# Substitutions in a minibinder against a YtzH-like family protein

The target was a YtzH-like family protein from Bacillaceae.

Target sequence: MPINEKHKLSLLVDILKNQVEQQYMTTDEYDQISRLTSSLLHEGNLDQTLKQTFTSIQEQHYGNAHHFNQNDVEHWVETIQQYQSNDNNS

Starting binder sequence: NNKKDKKLLAEVAKIKMKVLREVAKEIKAKGSKKISIEAFAEIKEDAEKDLNEIIKKYKPSKRMRKIAEKEFRKAMRLIFFRVDV

All structures and binding effects described here came from computation, not from measurement.

## Trial 1: Phe80→Asn

Binder Phe80, in helix 3, lay against target Leu11, Asp14 and Ile15 and made a backbone hydrogen bond to Gln32. With Phe80→Asn, predicted binding was about the same, and the starting design remained the parent sequence. Asn80 lost the Asp14 contact but kept the rest, which suggested that the aromatic ring was dispensable.

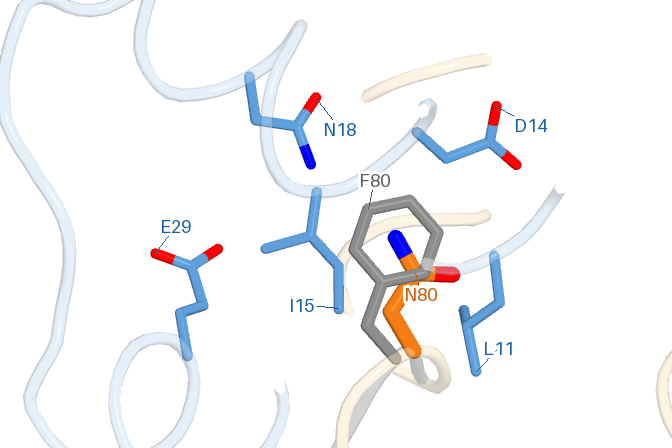
Phe80→Asn, with the old side chain gray, the new one orange, and target Leu11, Asp14, Ile15, Asn18 and Glu29 blue. Only one of the repeated predictions is pictured each time, with dashes for its possible hydrogen bonds; some don't hold up in repeat predictions, and the text doesn't count them.

## Trial 2: Val85→Tyr

Val85 ended the binder's C-terminal loop and touched target Arg35 and Leu36. Against Val85→Tyr, the parent sequence was predicted to be the better binder by far. Tyrosine additionally reached target Lys8 and Leu11, but binder Ile37, Phe40 and Arg73 each lost some packing. Accommodating the large ring probably shifted the binder on the target.

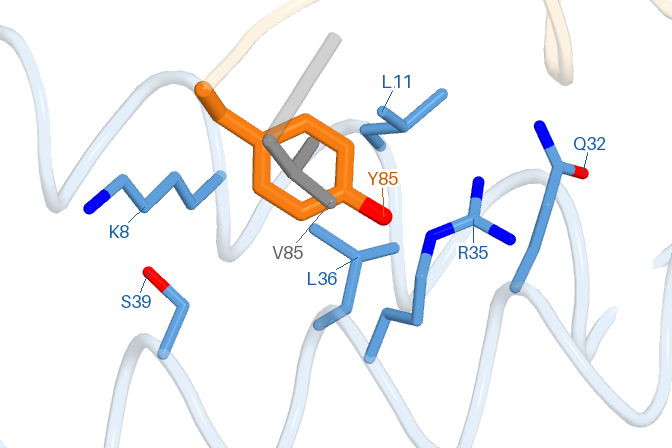
Val85→Tyr among target Lys8, Leu11, Arg35 and Leu36.

## Trial 3: Phe80→Val

This substitution put a small branched side chain where the binder's ring had covered target Leu11, Asp14 and Ile15. All told, the variant was predicted to bind more weakly and was dropped. Val80 kept the same contacts as the tolerated asparagine, so contacts did not explain the difference. Valine's branched β-carbon may have fitted this stretch of helix poorly.

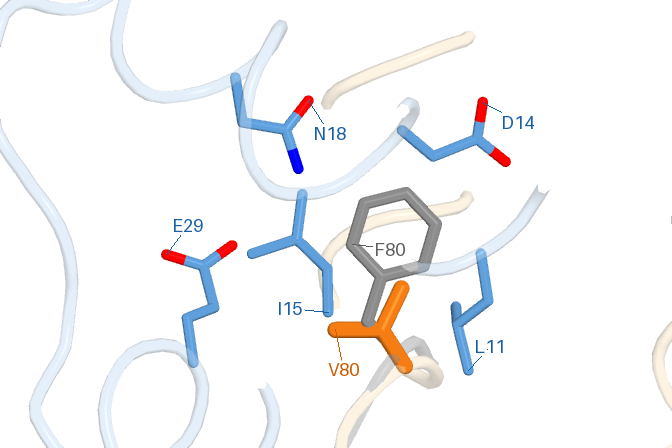
Phe80→Val beside target Leu11, Asp14 and Ile15.

## Trial 4: Val85→Arg

The binder's terminal valine, next to target Arg35 and Leu36, became a long, positively charged residue. With Val85→Arg, predicted binding was severely compromised. The variant could not be placed on the target with confidence, so its contacts were unknown. Excess bulk would fit the tyrosine result too, and repulsion from target Arg35 may have added to it.

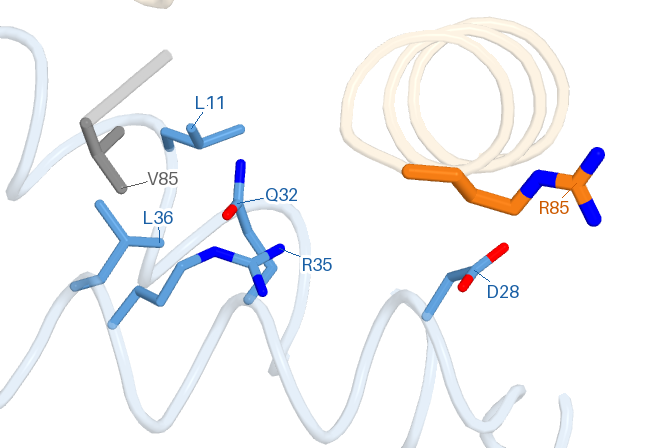
Val85→Arg laid onto the parent sequence's pose, near target Gln32, Arg35 and Leu36.

## Trial 5: Glu38→Met/Arg77→Leu/Phe80→Leu

Binder Glu38, in helix 2, hydrogen-bonded to target Asn4. In helix 3, Arg77 touched target Asn18, bonded to the Tyr24 backbone and formed a salt bridge with Glu29, while binder Phe80 covered the target's Leu11 patch. The parent sequence was predicted to far outperform this variant.

All the new side chains found packing, but none could make hydrogen bonds or salt bridges. Losing those interactions was a likely cost, although no single substitution could be blamed.

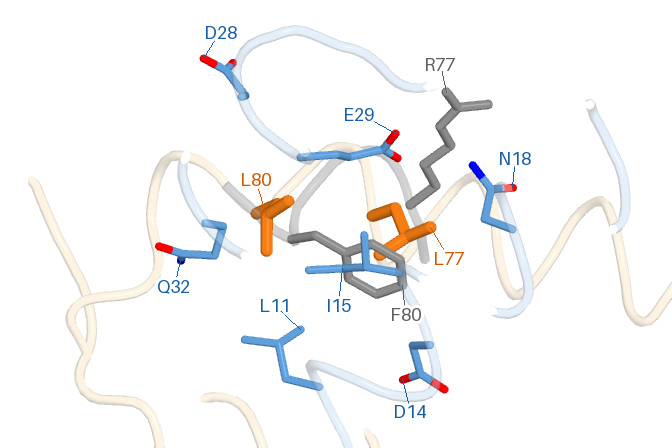
Arg77→Leu and Phe80→Leu with target Leu11, Ile15, Asn18 and Glu29.

## Trial 6: Phe81→Ala

Binder Phe81, in helix 3, rested against target Asp28. Overall, the Phe81→Ala variant was predicted to bind more strongly, and it became the parent sequence. Alanine still touched Asp28, and binder Phe80 now reached target Asn18. A bulky hydrophobic ring was probably a poor neighbor for a carboxylate, whereas the small, helix-favoring alanine may have let the helix settle.

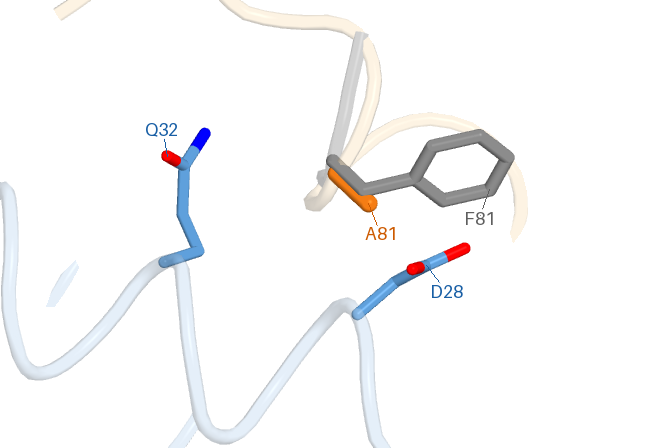
Phe81→Ala beside target Asp28 and Gln32.

## Trial 7: Lys70→Gln/Ala75→Gly/Phe80→Asn

In binder helix 3, Lys70 grazed target Glu21, Ala75 had no lasting target contact, and Phe80 lay against target Leu11, Asp14, Ile15 and Asn18. With these substitutions, predicted binding improved, and all three joined Ala81 in the parent sequence.

Gln70 packed against target Glu21, Gly75 stayed off the interface, and Asn80 retained target Leu11, Ile15 and the backbone bond to Gln32. Since Phe80→Asn alone had been neutral in the starting design, the gain may have come from the other substitutions or from the combination, including Ala81.

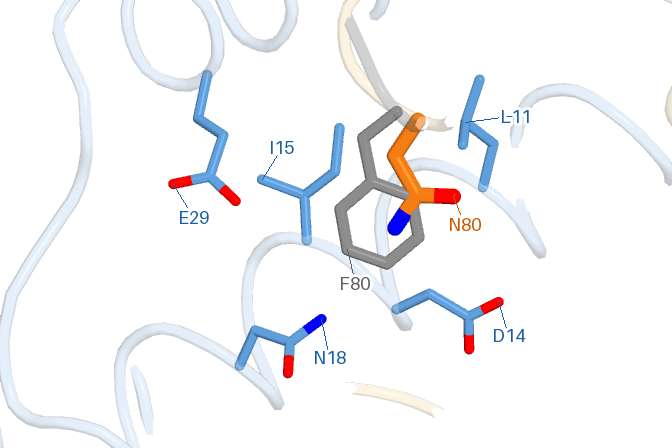
Phe80→Asn with target Leu11, Asp14, Ile15 and Asn18.

## Trial 8: Ile37→Tyr/Glu38→Asn/Phe40→Ile

Along binder helix 2, Ile37 touched target His7 and Lys8, Glu38 bonded to target Asn4, and Phe40 met target Leu11. The parent sequence was expected to remain much the better binder.

Tyr37 added packing with target Asn4, and Asn38 hydrogen-bonded to target Asn4 and His7, but Ile40 no longer held contact with the target. The shorter residue at 40 or the lost charge at 38 could have mattered, though the trial did not separate the three changes.

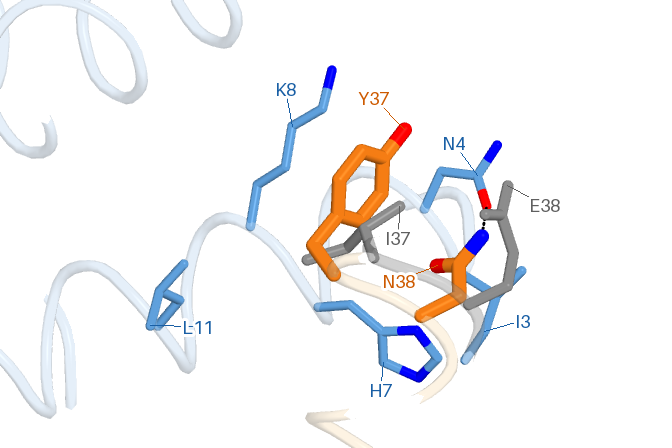
Ile37→Tyr and Glu38→Asn near target Asn4, His7 and Lys8.

## Trial 9: Met17→Ala/Ile37→Leu/Ile79→Val

Binder Met17 in helix 1 and Ile79 in helix 3 made no steady contact with the target, while Ile37 lay on target His7 and Lys8. On balance, the variant was predicted to bind no differently and was not kept. Leu37 preserved that packing and added target Asn4, so a similar aliphatic side chain seemed to serve equally well.

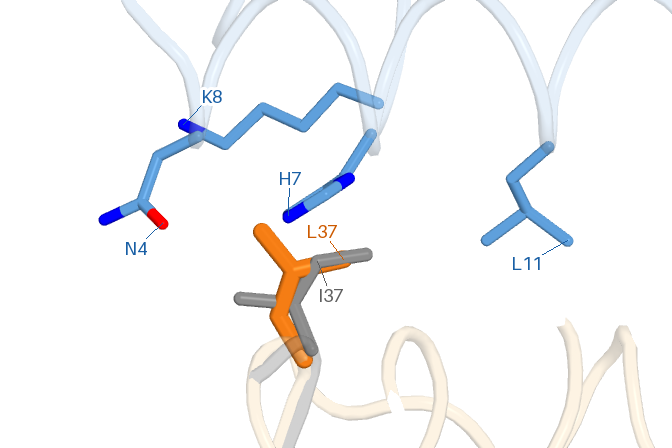
Ile37→Leu beside target Asn4, His7, Lys8 and Leu11.

## Trial 10: Ile15→Val

The binder's own Ile15, in helix 1, had no stable contact with the target. When it was shortened to valine, predicted binding fell sharply. Val15 also stayed off the interface, yet binder Lys74 lost its contacts with target Asn18 and Gln22. The missing carbon may have altered packing between the binder's helices, but the contacts gave no direct explanation.

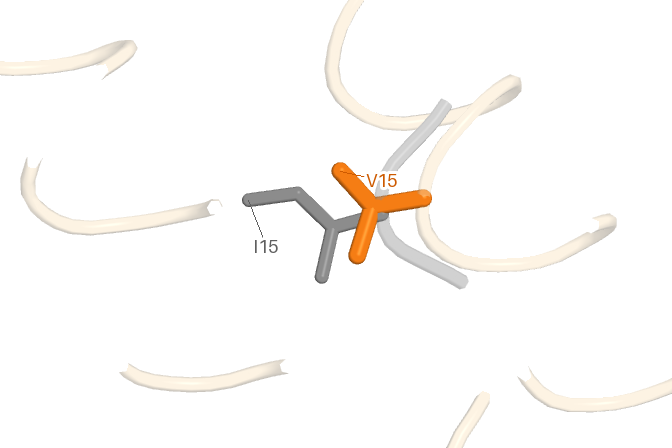
Binder Ile15→Val, with no target residue close enough to draw.

## Trial 11: Glu38→Ala/Lys74→Gln/Val85→Ile

Binder Glu38 bonded to target Asn4, and Val85 touched target Gln32, Arg35 and Leu36. Binder Lys74, in helix 3, lay against target Gln22 and made a backbone hydrogen bond to Asn18. The parent sequence came out far ahead in predicted binding.

Ala38 and Gln74 only brushed the target. Ile85 reached target Leu11 while binder Phe40 lost it, echoing Val85→Tyr. Lost hydrogen bonds and crowding at the terminus were both plausible causes.

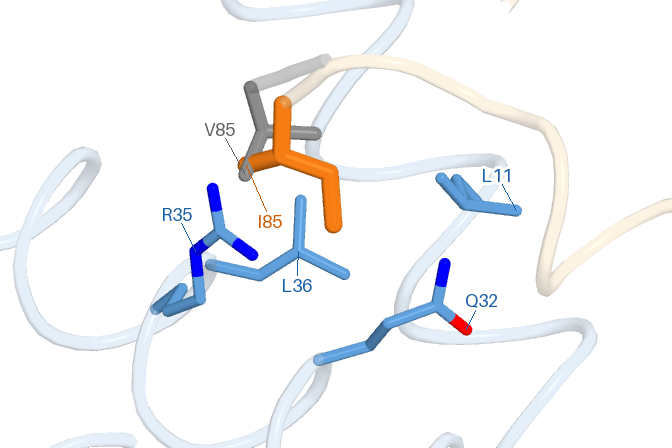
Val85→Ile among target Leu11, Gln32, Arg35 and Leu36.

## Trial 12: Arg73→Glu

Binder Arg73, in helix 3, formed a salt bridge with target Glu21, made a backbone bond to Asn18 and lay against the like-charged Lys17. All told, the Arg73→Glu variant was predicted to bind far more weakly. Glu73 lost these contacts and sat near target Asp14, and helix 2 lost hydrogen bonds as well. Trading a salt bridge for repulsion probably unsettled the wider interface.

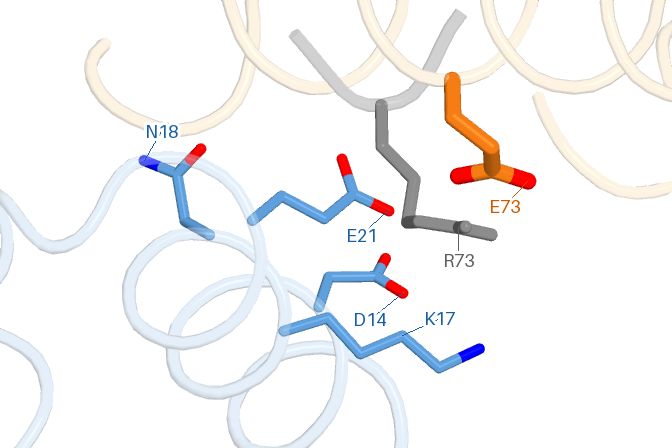
Arg73→Glu facing target Asp14, Lys17, Asn18 and Glu21.

## Trial 13: Asp84→Asn

Asp84, in the binder's terminal loop, had no consistent target partner. With its charge removed by Asp84→Asn, predicted binding was badly compromised. Asn84 had no partner either, but binder Glu38 lost its bond to target Asn4, and Phe40 left target Leu11. The cause was unclear, though the charge may have helped position the loop.

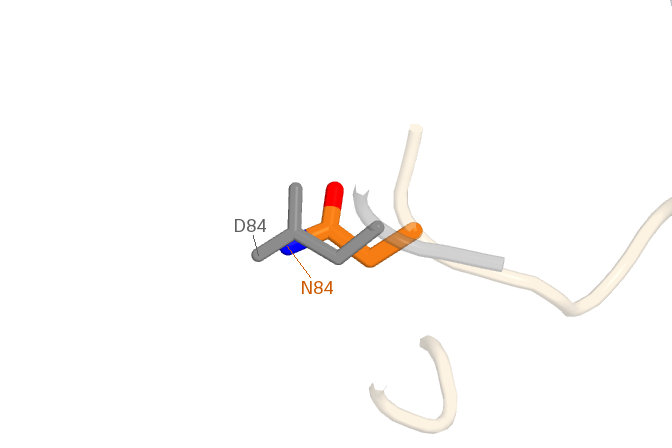
Asp84→Asn, with no target residue within drawing range.

## Trial 14: Glu42→Ala

Binder Glu42 sat in helix 2 without engaging the target. The Glu42→Ala variant was predicted to match the parent sequence, which was retained. Alanine made no contact either, consistent with a side chain that contributed little to the interface.

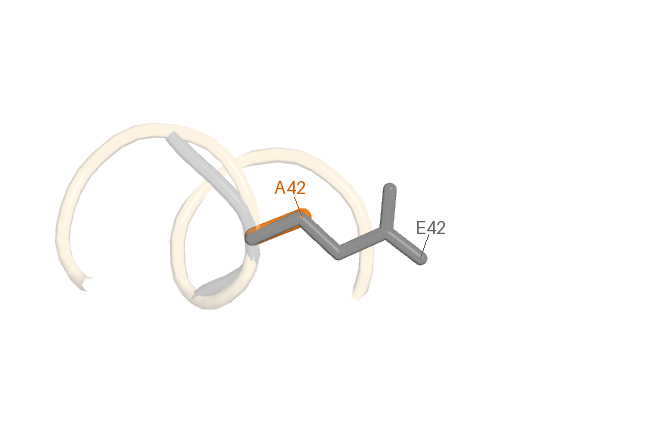
Glu42→Ala, with no target residue near enough to show.

## Trial 15: Glu45→Ala

One helical turn further along, binder Glu45 lightly brushed target His7. Overall, the Glu45→Ala variant was expected to bind about as well, and it was not carried forward. Alanine gave up that marginal contact, which had apparently been worth little.

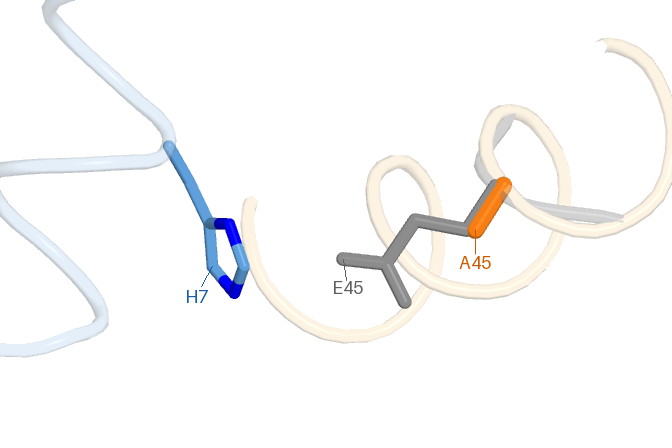
Glu45→Ala near target His7.

## Trial 16: Lys34→Arg

Binder Lys34, in the loop before helix 2, sat close to the like-charged target Arg35. With Lys34→Arg, predicted binding was essentially untouched, and the parent sequence stayed. Arginine preserved the charge pairing, which probably explained the tie. Elsewhere, binder Ala81 gained target Glu29 and binder Phe40 lost target Leu11.

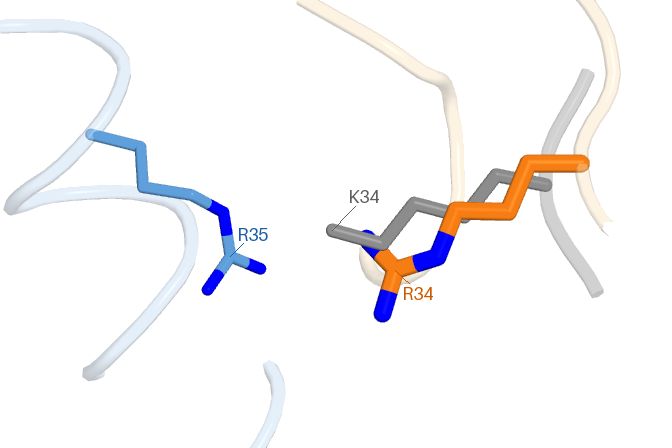
Lys34→Arg beside target Arg35.

## Trial 17: Glu22→Asp/Lys62→Ala/Met76→Leu

Binder Glu22 in helix 1, and Lys62 and Met76 in helix 3, all lacked steady target contacts. The parent sequence was roughly matched in predicted binding and was kept. The new residues also stayed clear of the target. Binder Phe40 again lost target Leu11, suggesting that this loss alone did not account for the large drops in other trials.

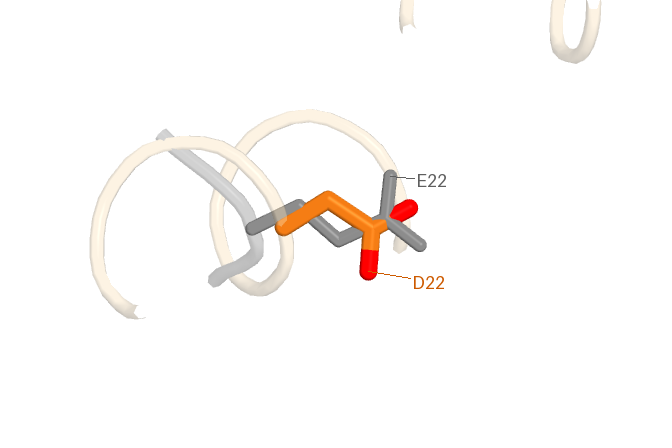
Glu22→Asp, with no target residue close enough to appear.

## Trial 18: Glu22→Asp/Lys33→Asp/Lys34→Arg

Binder Glu22 and the loop residue Lys33 had no regular target partners, while Lys34 neighbored target Arg35. All told, the variant was predicted to bind no differently and was set aside. Its contacts shifted as they had with Lys34→Arg alone. Even charge reversal at 33 seemed tolerated, probably because that residue stayed off the interface.

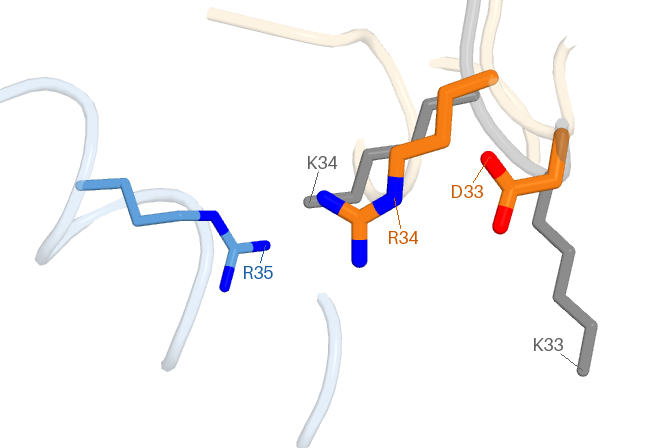
Lys33→Asp and Lys34→Arg with target Arg35.

## Trial 19: Ile37→Leu/Glu45→Leu/Arg73→His

Binder Ile37 lay on target His7 and Lys8, Glu45 grazed target His7, and Arg73 paired with target Glu21. With these substitutions, predicted binding was greatly weakened.

Leu37 kept its packing and Leu45 made no steady contact. His73 touched target Asp14 and Lys17 but lacked the salt bridge and the bond to Asn18. It was the likeliest cause, since Leu37 and an alanine at 45 had been tolerated, although this trial did not isolate it.

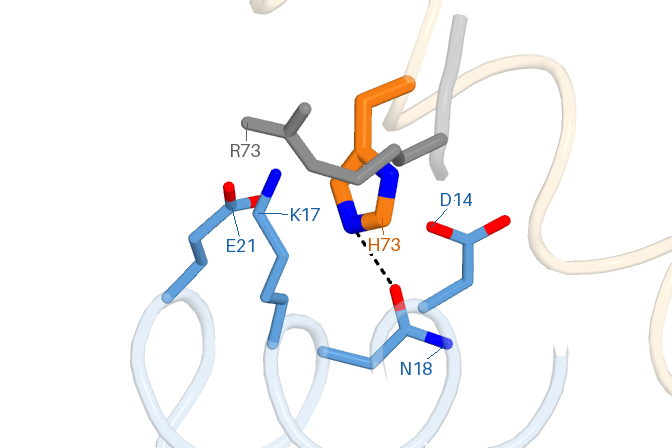
Arg73→His facing target Asp14, Lys17, Asn18 and Glu21.

## The final design and what the predictions favored

The best design came from trial 7 and carried Lys70→Gln/Ala75→Gly/Phe80→Asn/Phe81→Ala. It was predicted to bind far better than the starting design, with a confidently modelled interface.

Final binder sequence: NNKKDKKLLAEVAKIKMKVLREVAKEIKAKGSKKISIEAFAEIKEDAEKDLNEIIKKYKPSKRMRKIAEQEFRKGMRLINARVDV

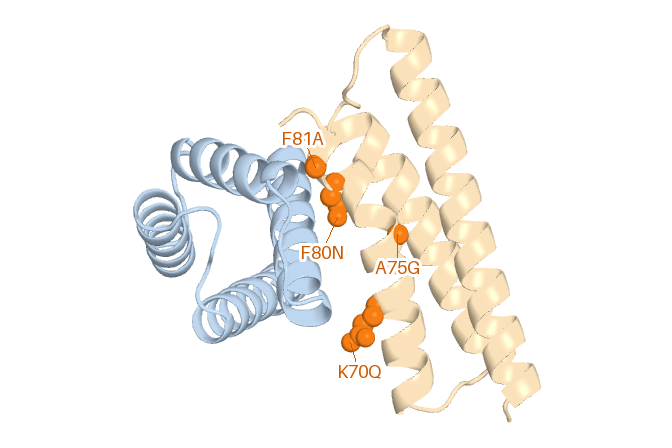
The whole final complex, with the target pale blue, the binder pale orange and the side chains that differ from the start as orange spheres.

Along binder helix 3, the predictions favored long polar side chains. Arg73 and Arg77 paired with target Glu21 and Glu29, supported by binder Gln70 and Lys74, and the case for arginine was clearest at 73. Position 81 did better with alanine than phenylalanine opposite target Asp28. Position 80 accepted asparagine or phenylalanine over target Leu11 and Ile15, but did worse with valine.

On helix 2, the favored design had an aliphatic residue at 37 against target His7 and Lys8, Glu38 bonded to target Asn4, and Phe40 near target Leu11, though these were only changed in groups. Binder Ala41 on target His7, Lys44 on target Ser10 and Asp14, and the loop residue Val83 on target Leu11 and Gln32 were never varied. At the terminus, a compact valine at 85 suited target Arg35 and Leu36 best.

The predictions tolerated the substitutions tried at peripheral binder positions such as 33, 34 and 42. They argued against enlarging Val85, giving up the arginine salt bridges, or assuming that a residue away from the target was free to change, since even conservative substitutions at binder Ile15 and Asp84 carried large predicted costs.